Designing a minibinder against a Patulibacter DUF2294 domain-containing protein

The starting design is a helical minibinder of 63 residues, modelled against a mostly helical surface of a DUF2294 domain-containing protein from Patulibacter.

Target sequence: MPDRPHVPQQEISNRIAQLYKTRLGRGPTKVSTTIVGDLVVCVLEDTDTPFEETLLGLGAQDLVQEARSRFQLECTPELVAIVERATGRSVRVHVPGYRASLDAATEVFLLQDDALVGGPGVG

Starting binder: SEEIDRIVAEVERRLEALVTGPEPSVIGYLRIVNQSAEEFDLTDPELLERVLPVIHRELKRLP

Backbone model:
Amino acid sequence: MPDRPHVPQQEISNRIAQLYKTRLGRGPTKVSTTIVGDLVVCVLEDTDTPFEETLLGLGAQDLVQEARSRFQLECTPELVAIVERATGRSVRVHVPGYRASLDAATEVFLLQDDALVGGPGVG
Amino acid sequence: SEEIDRIVAEVERRLEALVTGPEPSVIGYLRIVNQSAEEFDLTDPELLERVLPVIHRELKRLP
């Protein structure tokens, strides 16, 4: 059984999980990646750190929500690079999502239409 | 207590240095917060009550 599939969904899931582990200190327990046409949707489960869990227990959801939403935006270059590497296609838009009360995060990407990026073909 | 005051001041110093430094970032902020939480056991309720306002204020100051 191949351990290096050329399945971009699995590569994206694995690399996003590792990015979260590196940048937050804990990775999600599950990442599910779906690609349909130009849309890439990643759902990340159980990303809260122990300190974030404590803050949520105290009702400090707004603090955790703001910090994590900004974290995802700061991670945009690295997240985009992961998707572009795995798919071989350019990312046009990155739309992060996070809901502290549900311990769920999303990373959504709209890919460039390949026809629009006909690119530097020199004739 | 004096130990609580010292810990809160140290967390504040670390966050101030990041926020006013050359490369402020929320990634750096979260790194400091999570590392400090483990180092000082900031989940202790007395510490947390005192440090939470600092953590919240410094997040708002990030550019």

On the binder's second helix, V26, I27 and L30 gather around target F71, while V33 and A37 meet target F51. The third helix reaches target F51, L58, L63 and E66, and the backbone near the binder's C-terminus hydrogen-bonds to target R70.

All structures and binding outcomes here are computed, and none has been tested by experiment. Each trial alters the best design so far, called the parent, and every change is in the binder.

Q: What is the predicted binding outcome of I55V/P63A?

A: Impaired binding. In the parent, I55 rests against target F51 and L63, and the backbone of P63 hydrogen-bonds to target R70. Valine shortens the first side chain and alanine frees the chain end, but the variant has no reliable pose to show which matters.

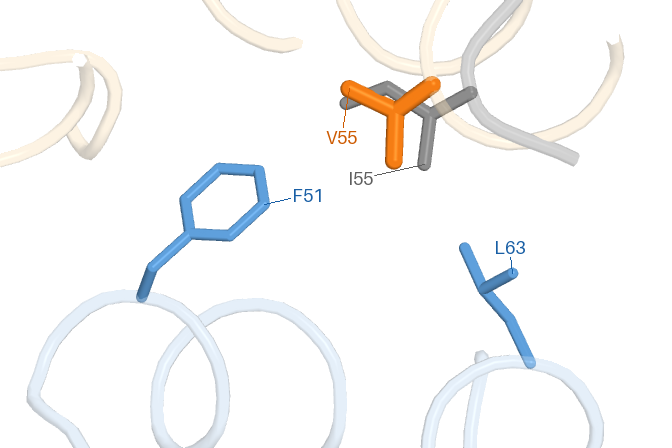
I55V beside target F51 and L63, with the old side chain gray, the new one orange and target residues blue. Here and below, any dashes link polar atoms that lie close in one sampled model; the description keeps to bonds found in a majority of the models.

Q: Is V26I/L30I an upgrade over the parent?

A: No, it is predicted to be a sideways move. Binder I26 still meets target A67, R70, F71 and E74, and binder I30 still meets target L24 and F71. Hydrogen bonds to target E74 and T49 disappear, so the preserved packing may count for more. The parent stays.

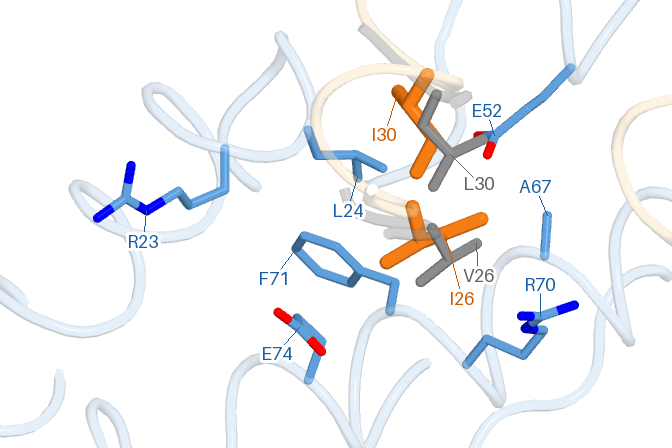
V26I/L30I among target residues including L24, A67, R70, F71 and E74.

Q: Is S25K/V33F an upgrade?

A: No, a large predicted downgrade. Binder S25 only grazes target E74, whereas binder V33 sits against target F51. Phenylalanine may be too bulky there, though the variant cannot be placed with confidence and the lysine could share the blame.

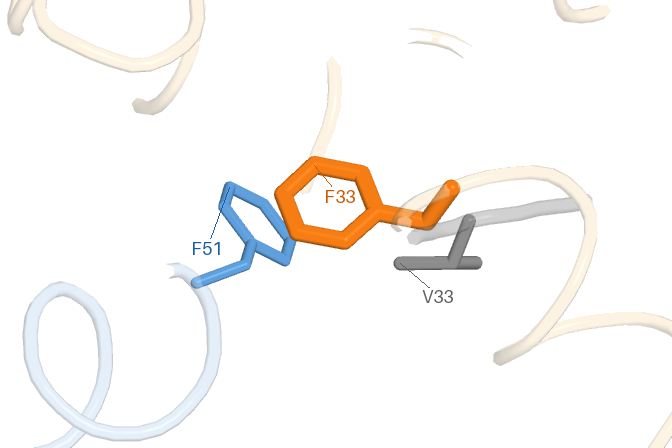
V33F near target F51, with the variant laid onto the parent's pose.

Q: How does predicted affinity respond to I27P/A37V?

A: It falls sharply, and no dependable pose emerges. The parent's I27 contacts target R23, F71 and C75 and makes a backbone hydrogen bond to E74. Proline lacks an amide hydrogen and could disrupt that bond, while valine at binder position 37 might crowd target F51.

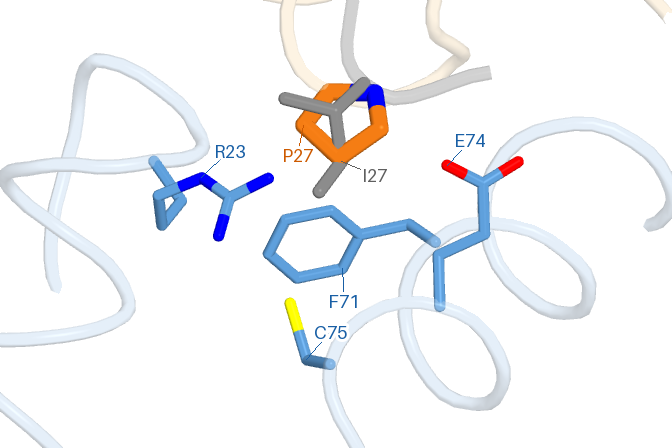
I27P beside target R23, F71, E74 and C75.

Q: I only have budget for variants that improve binding. Does V26F/L48R qualify?

A: It doesn't; predicted binding drops steeply. Binder V26 fits against target A67 and F71, and binder L48 against target F51 and L58. A large ring at the first site or a charge at the second could spoil that nonpolar fit, but the new arrangement is uncertain.

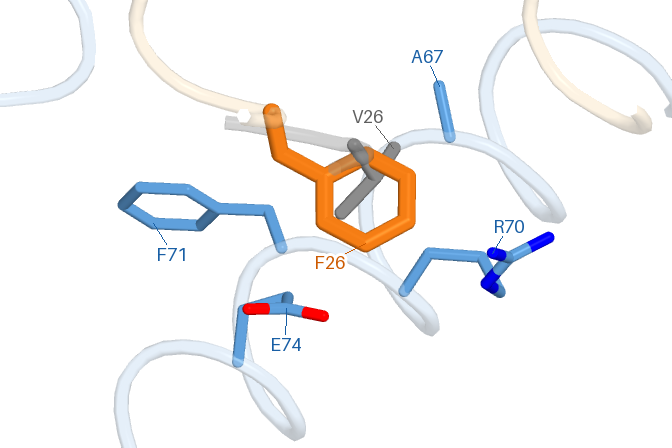
V26F beside target A67, R70, F71 and E74.

Q: Which way does predicted affinity move with V26K/T43Y?

A: Downward, with no convincing pose. Lysine brings a charge to where binder V26 meets target A67, R70 and F71, and tyrosine adds bulk where binder T43 touches target T54. Either could be responsible.

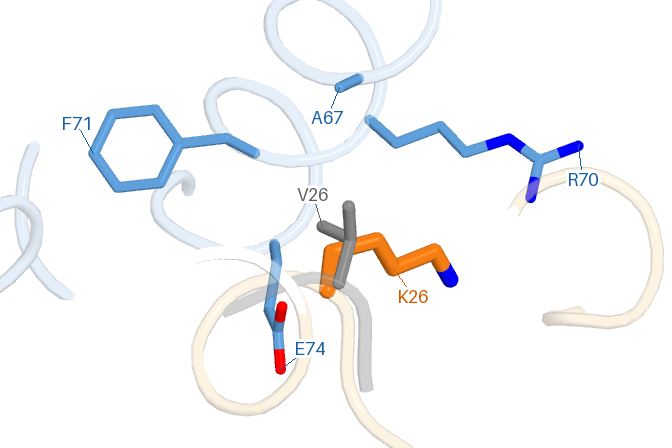
V26K beside target A67, R70, F71 and E74.

Q: What is the predicted binding outcome of Y29R?

A: Severely impaired binding, and no trustworthy placement. Binder Y29 only brushes target L63 and A67, so its contacts do not explain the loss. The ring may instead support the binder's own fold.

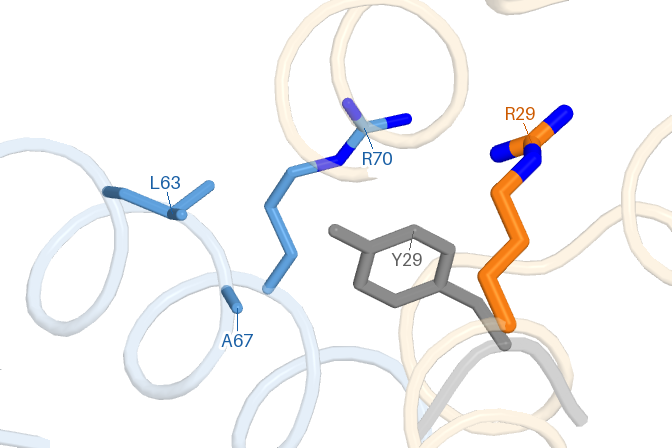
Y29R near target L63, A67 and R70, with the variant laid onto the parent's pose.

Q: Is V26D an upgrade over the parent?

A: No, it is a predicted downgrade, and the pose becomes uncertain. Binder V26 lies against target A67, R70, F71 and E74. Aspartate could in principle pair with that arginine, but burying a charge beside the phenylalanine and glutamate probably costs more.

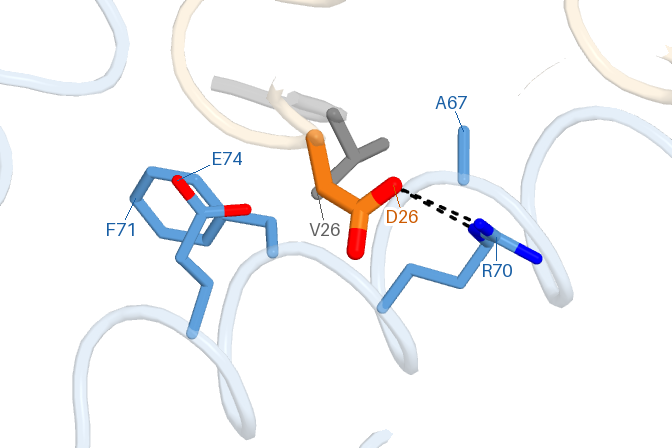
V26D beside target A67, R70, F71 and E74.

Q: Is L42F an upgrade?

A: No, a large predicted downgrade. Binder L42 reaches from a loop to target F51. Aromatic rings can pair well, but this variant finds no settled pose, suggesting that the space does not accommodate a wider, rigid side chain.

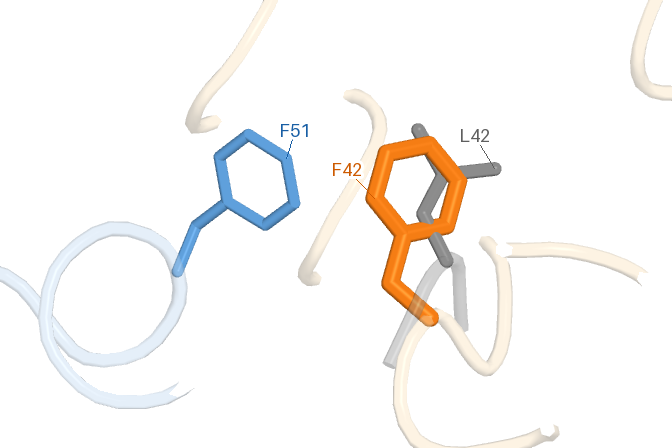
L42F beside target F51.

Q: How does predicted affinity respond to L30I/T43S?

A: It rises greatly, and this variant becomes the parent. Binder I30 keeps leucine's contacts with target L24 and F71. Binder S43 still touches target T54 and now hydrogen-bonds to it. That bond is a plausible source of the gain, especially as L30I gives none alongside V26I, but neither change is tested alone.

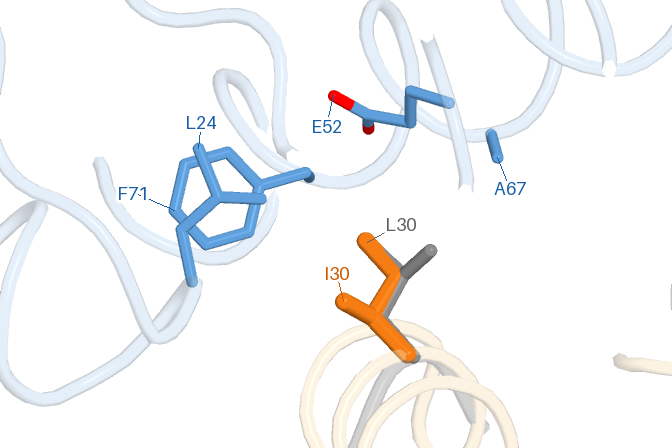
L30I beside target L24, E52, A67 and F71.

Q: With a budget only for better binders, does A37Y/I55V qualify?

A: It qualifies; predicted binding goes up, and both changes carry forward. Where alanine touches only target F51, binder Y37 also reaches target P50 and hydrogen-bonds to T54. Binder V55 keeps target F51 but loses L63. Nearby, binder L42 and L48 leave target F51, with L48 now touching target T54, and binder S43 loses its hydrogen bond. Tyrosine's longer reach may outweigh these losses, though the pairing leaves the credit unsettled.

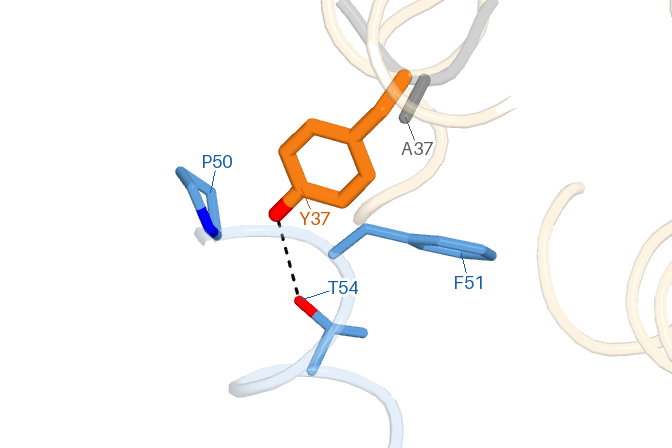
A37Y beside target P50, F51 and T54.

Q: Which way does predicted affinity move with S25I/V33I?

A: Steeply downward, leaving no reliable pose. Binder V33 may fit target F51 so closely that even an extra carbon is unwelcome. Alternatively, S25 may help start the binder's second helix, as serine often does, despite hardly touching target E74.

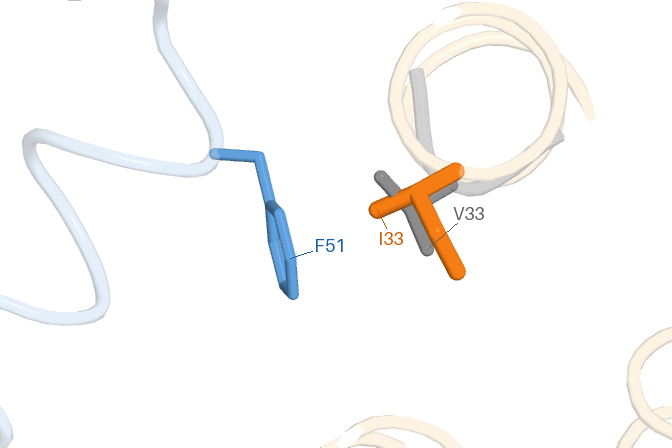
V33I beside target F51.

Q: What is the predicted binding outcome of S25T?

A: Essentially unchanged binding, so the parent stays. Threonine keeps serine's hydroxyl and the same glancing contact with target E74.

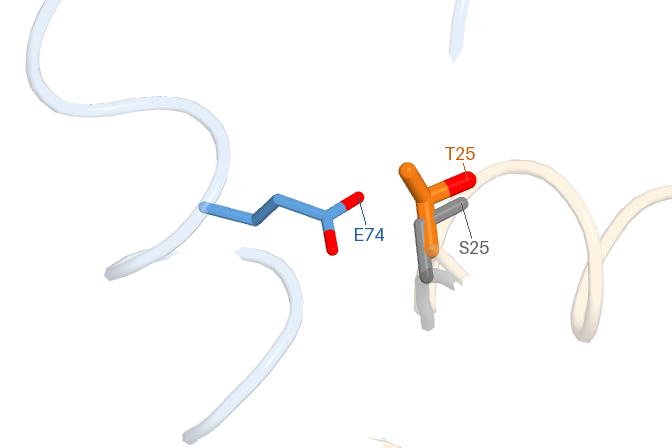
S25T beside target E74.

Q: Is H56R an upgrade over the parent?

A: Yes, a predicted upgrade, and it becomes the parent. Binder R56 retains histidine's packing against target L63 and adds a salt bridge to target D62. Arginine's length and dependable positive charge probably let it serve both neighbours.

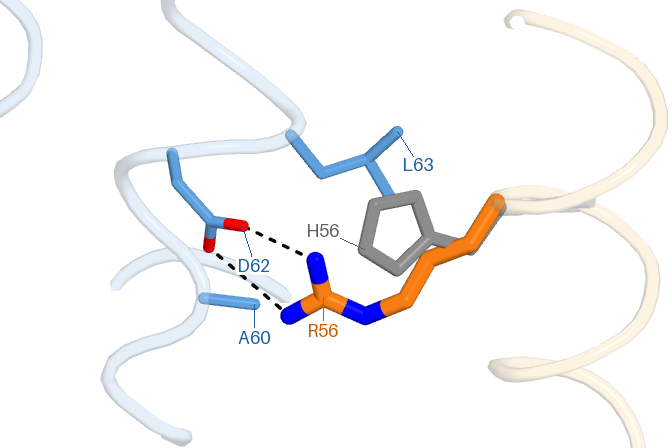
H56R beside target A60, D62 and L63.

Q: Is V26I/P45E an upgrade?

A: No, more of a predicted sidegrade, and it is not kept. Binder I26 retains valine's packing, but the backbone hydrogen bonds to target E74 vanish again. Binder position 45 has no lasting target contact before or after. New packing elsewhere, against target F51, L55 and L58, may offset the loss.

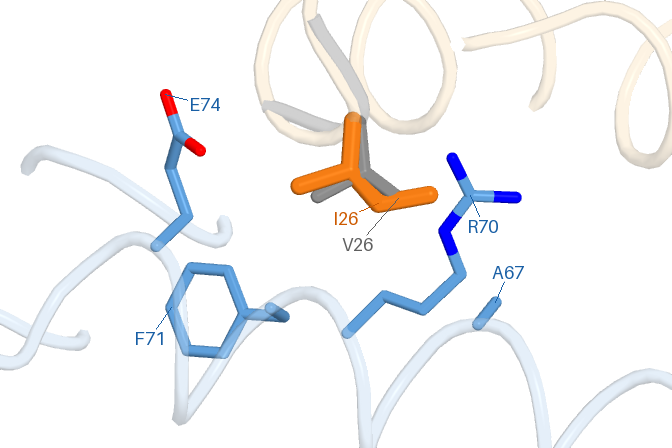
V26I beside target A67, R70, F71 and E74.

Q: How does predicted affinity respond to V33A/E49Q?

A: It falls sharply, and the pose is unresolved. Binder E49 makes no persistent target contact, so suspicion falls on V33, which rests against target F51. Variants with smaller and larger residues there all fare badly, suggesting a close fit, although each carries a second change.

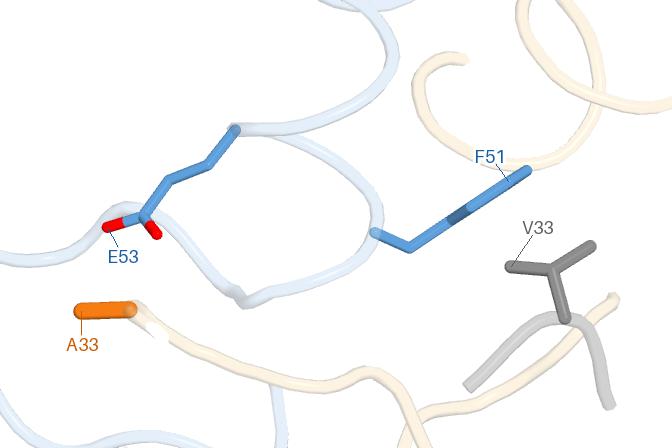
V33A near target F51 and E53, with the variant laid onto the parent's pose.

Q: If I can only afford improvements, does N34L qualify?

A: It doesn't; predicted binding goes far down. In this parent, N34 hydrogen-bonds to the backbone of target L24. Leucine's side chain cannot, and leans on target G25 instead. Binder L48 regains target F51, while binder Y37 stops packing against target T54. The lost polar bond is the likeliest cause.

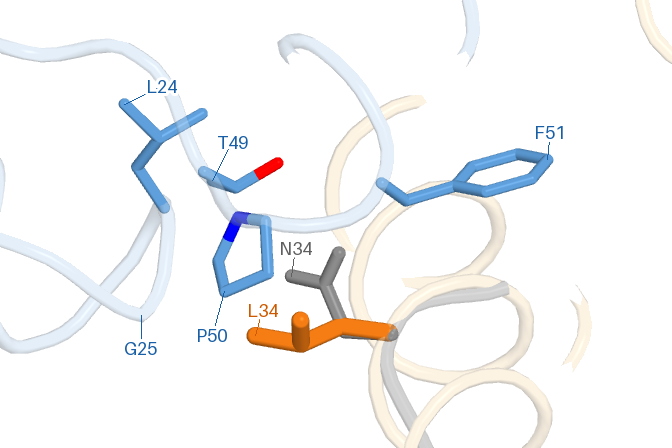
N34L beside target L24, G25, T49, P50 and F51.

Q: Which way does predicted affinity move with V26Y/Y37I?

A: Far downward, with no credible placement. Tyrosine may overfill binder V26's site beside target F71. Isoleucine at binder position 37 lacks both the ring that covers target P50 and F51 and a hydroxyl to offer T54. Both changes could hurt.

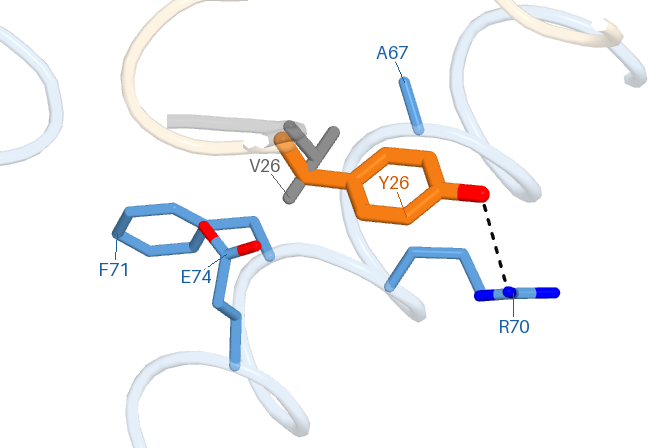
V26Y beside target A67, R70, F71 and E74.

Q: What is the predicted binding outcome of I27A?

A: About the same binding, so the parent stays. Alanine loses isoleucine's packing against target E74, but keeps the backbone hydrogen bond to it and still touches target R23 and F71. New contacts from binder R31 to target R23 and from binder N34 to target T49 may compensate.

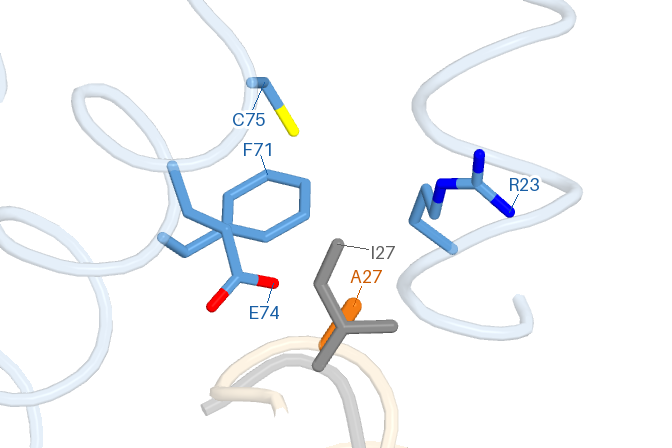
I27A beside target R23, F71, E74 and C75.

The best design overall carries L30I/A37Y/T43S/I55V/H56R. It is predicted to bind far better than the start, and its interface is modelled with confidence.

Final binder: SEEIDRIVAEVERRLEALVTGPEPSVIGYIRIVNQSYEEFDLSDPELLERVLPVVRRELKRLP

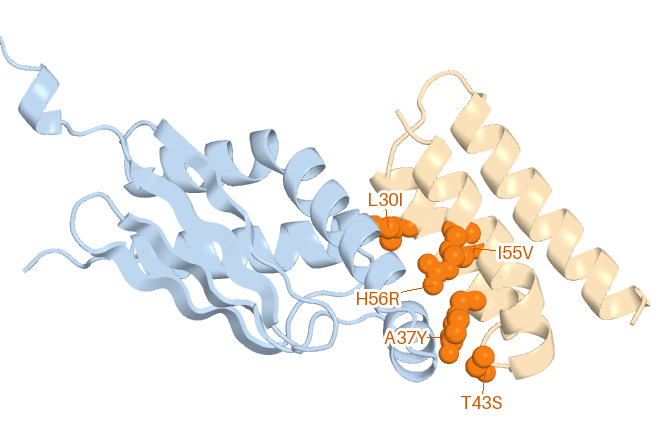
The whole final complex, with the target pale blue, the binder pale orange and the side chains of L30I/A37Y/T43S/I55V/H56R as orange spheres.

For this target, the predictions favor modest aliphatic side chains against its aromatic rings: binder V26 and I30 at target F71, and binder V33 at target F51. Binder position 26 also accepts isoleucine, and position 27 tolerates alanine.

Around that core, they favor matched polar partners. Binder N34 bonds to the backbone of target L24, and binder Y37 covers target P50 and F51 while bonding to T54. Binder R56 and K60 form salt bridges with target D62 and E66, and the binder's C-terminal backbone holds target R70. Binder S43 and V55 arrive in favorable pairs, but neither is a steady contact in the final model.

The predictions argue against aspartate at binder position 26, arginine at 29, leucine at 34 and phenylalanine at 42. Less certainly, because the evidence comes from paired changes, they also disfavor lysine or aromatic rings at 26, proline at 27, arginine at 48 and resizing the valine at 33.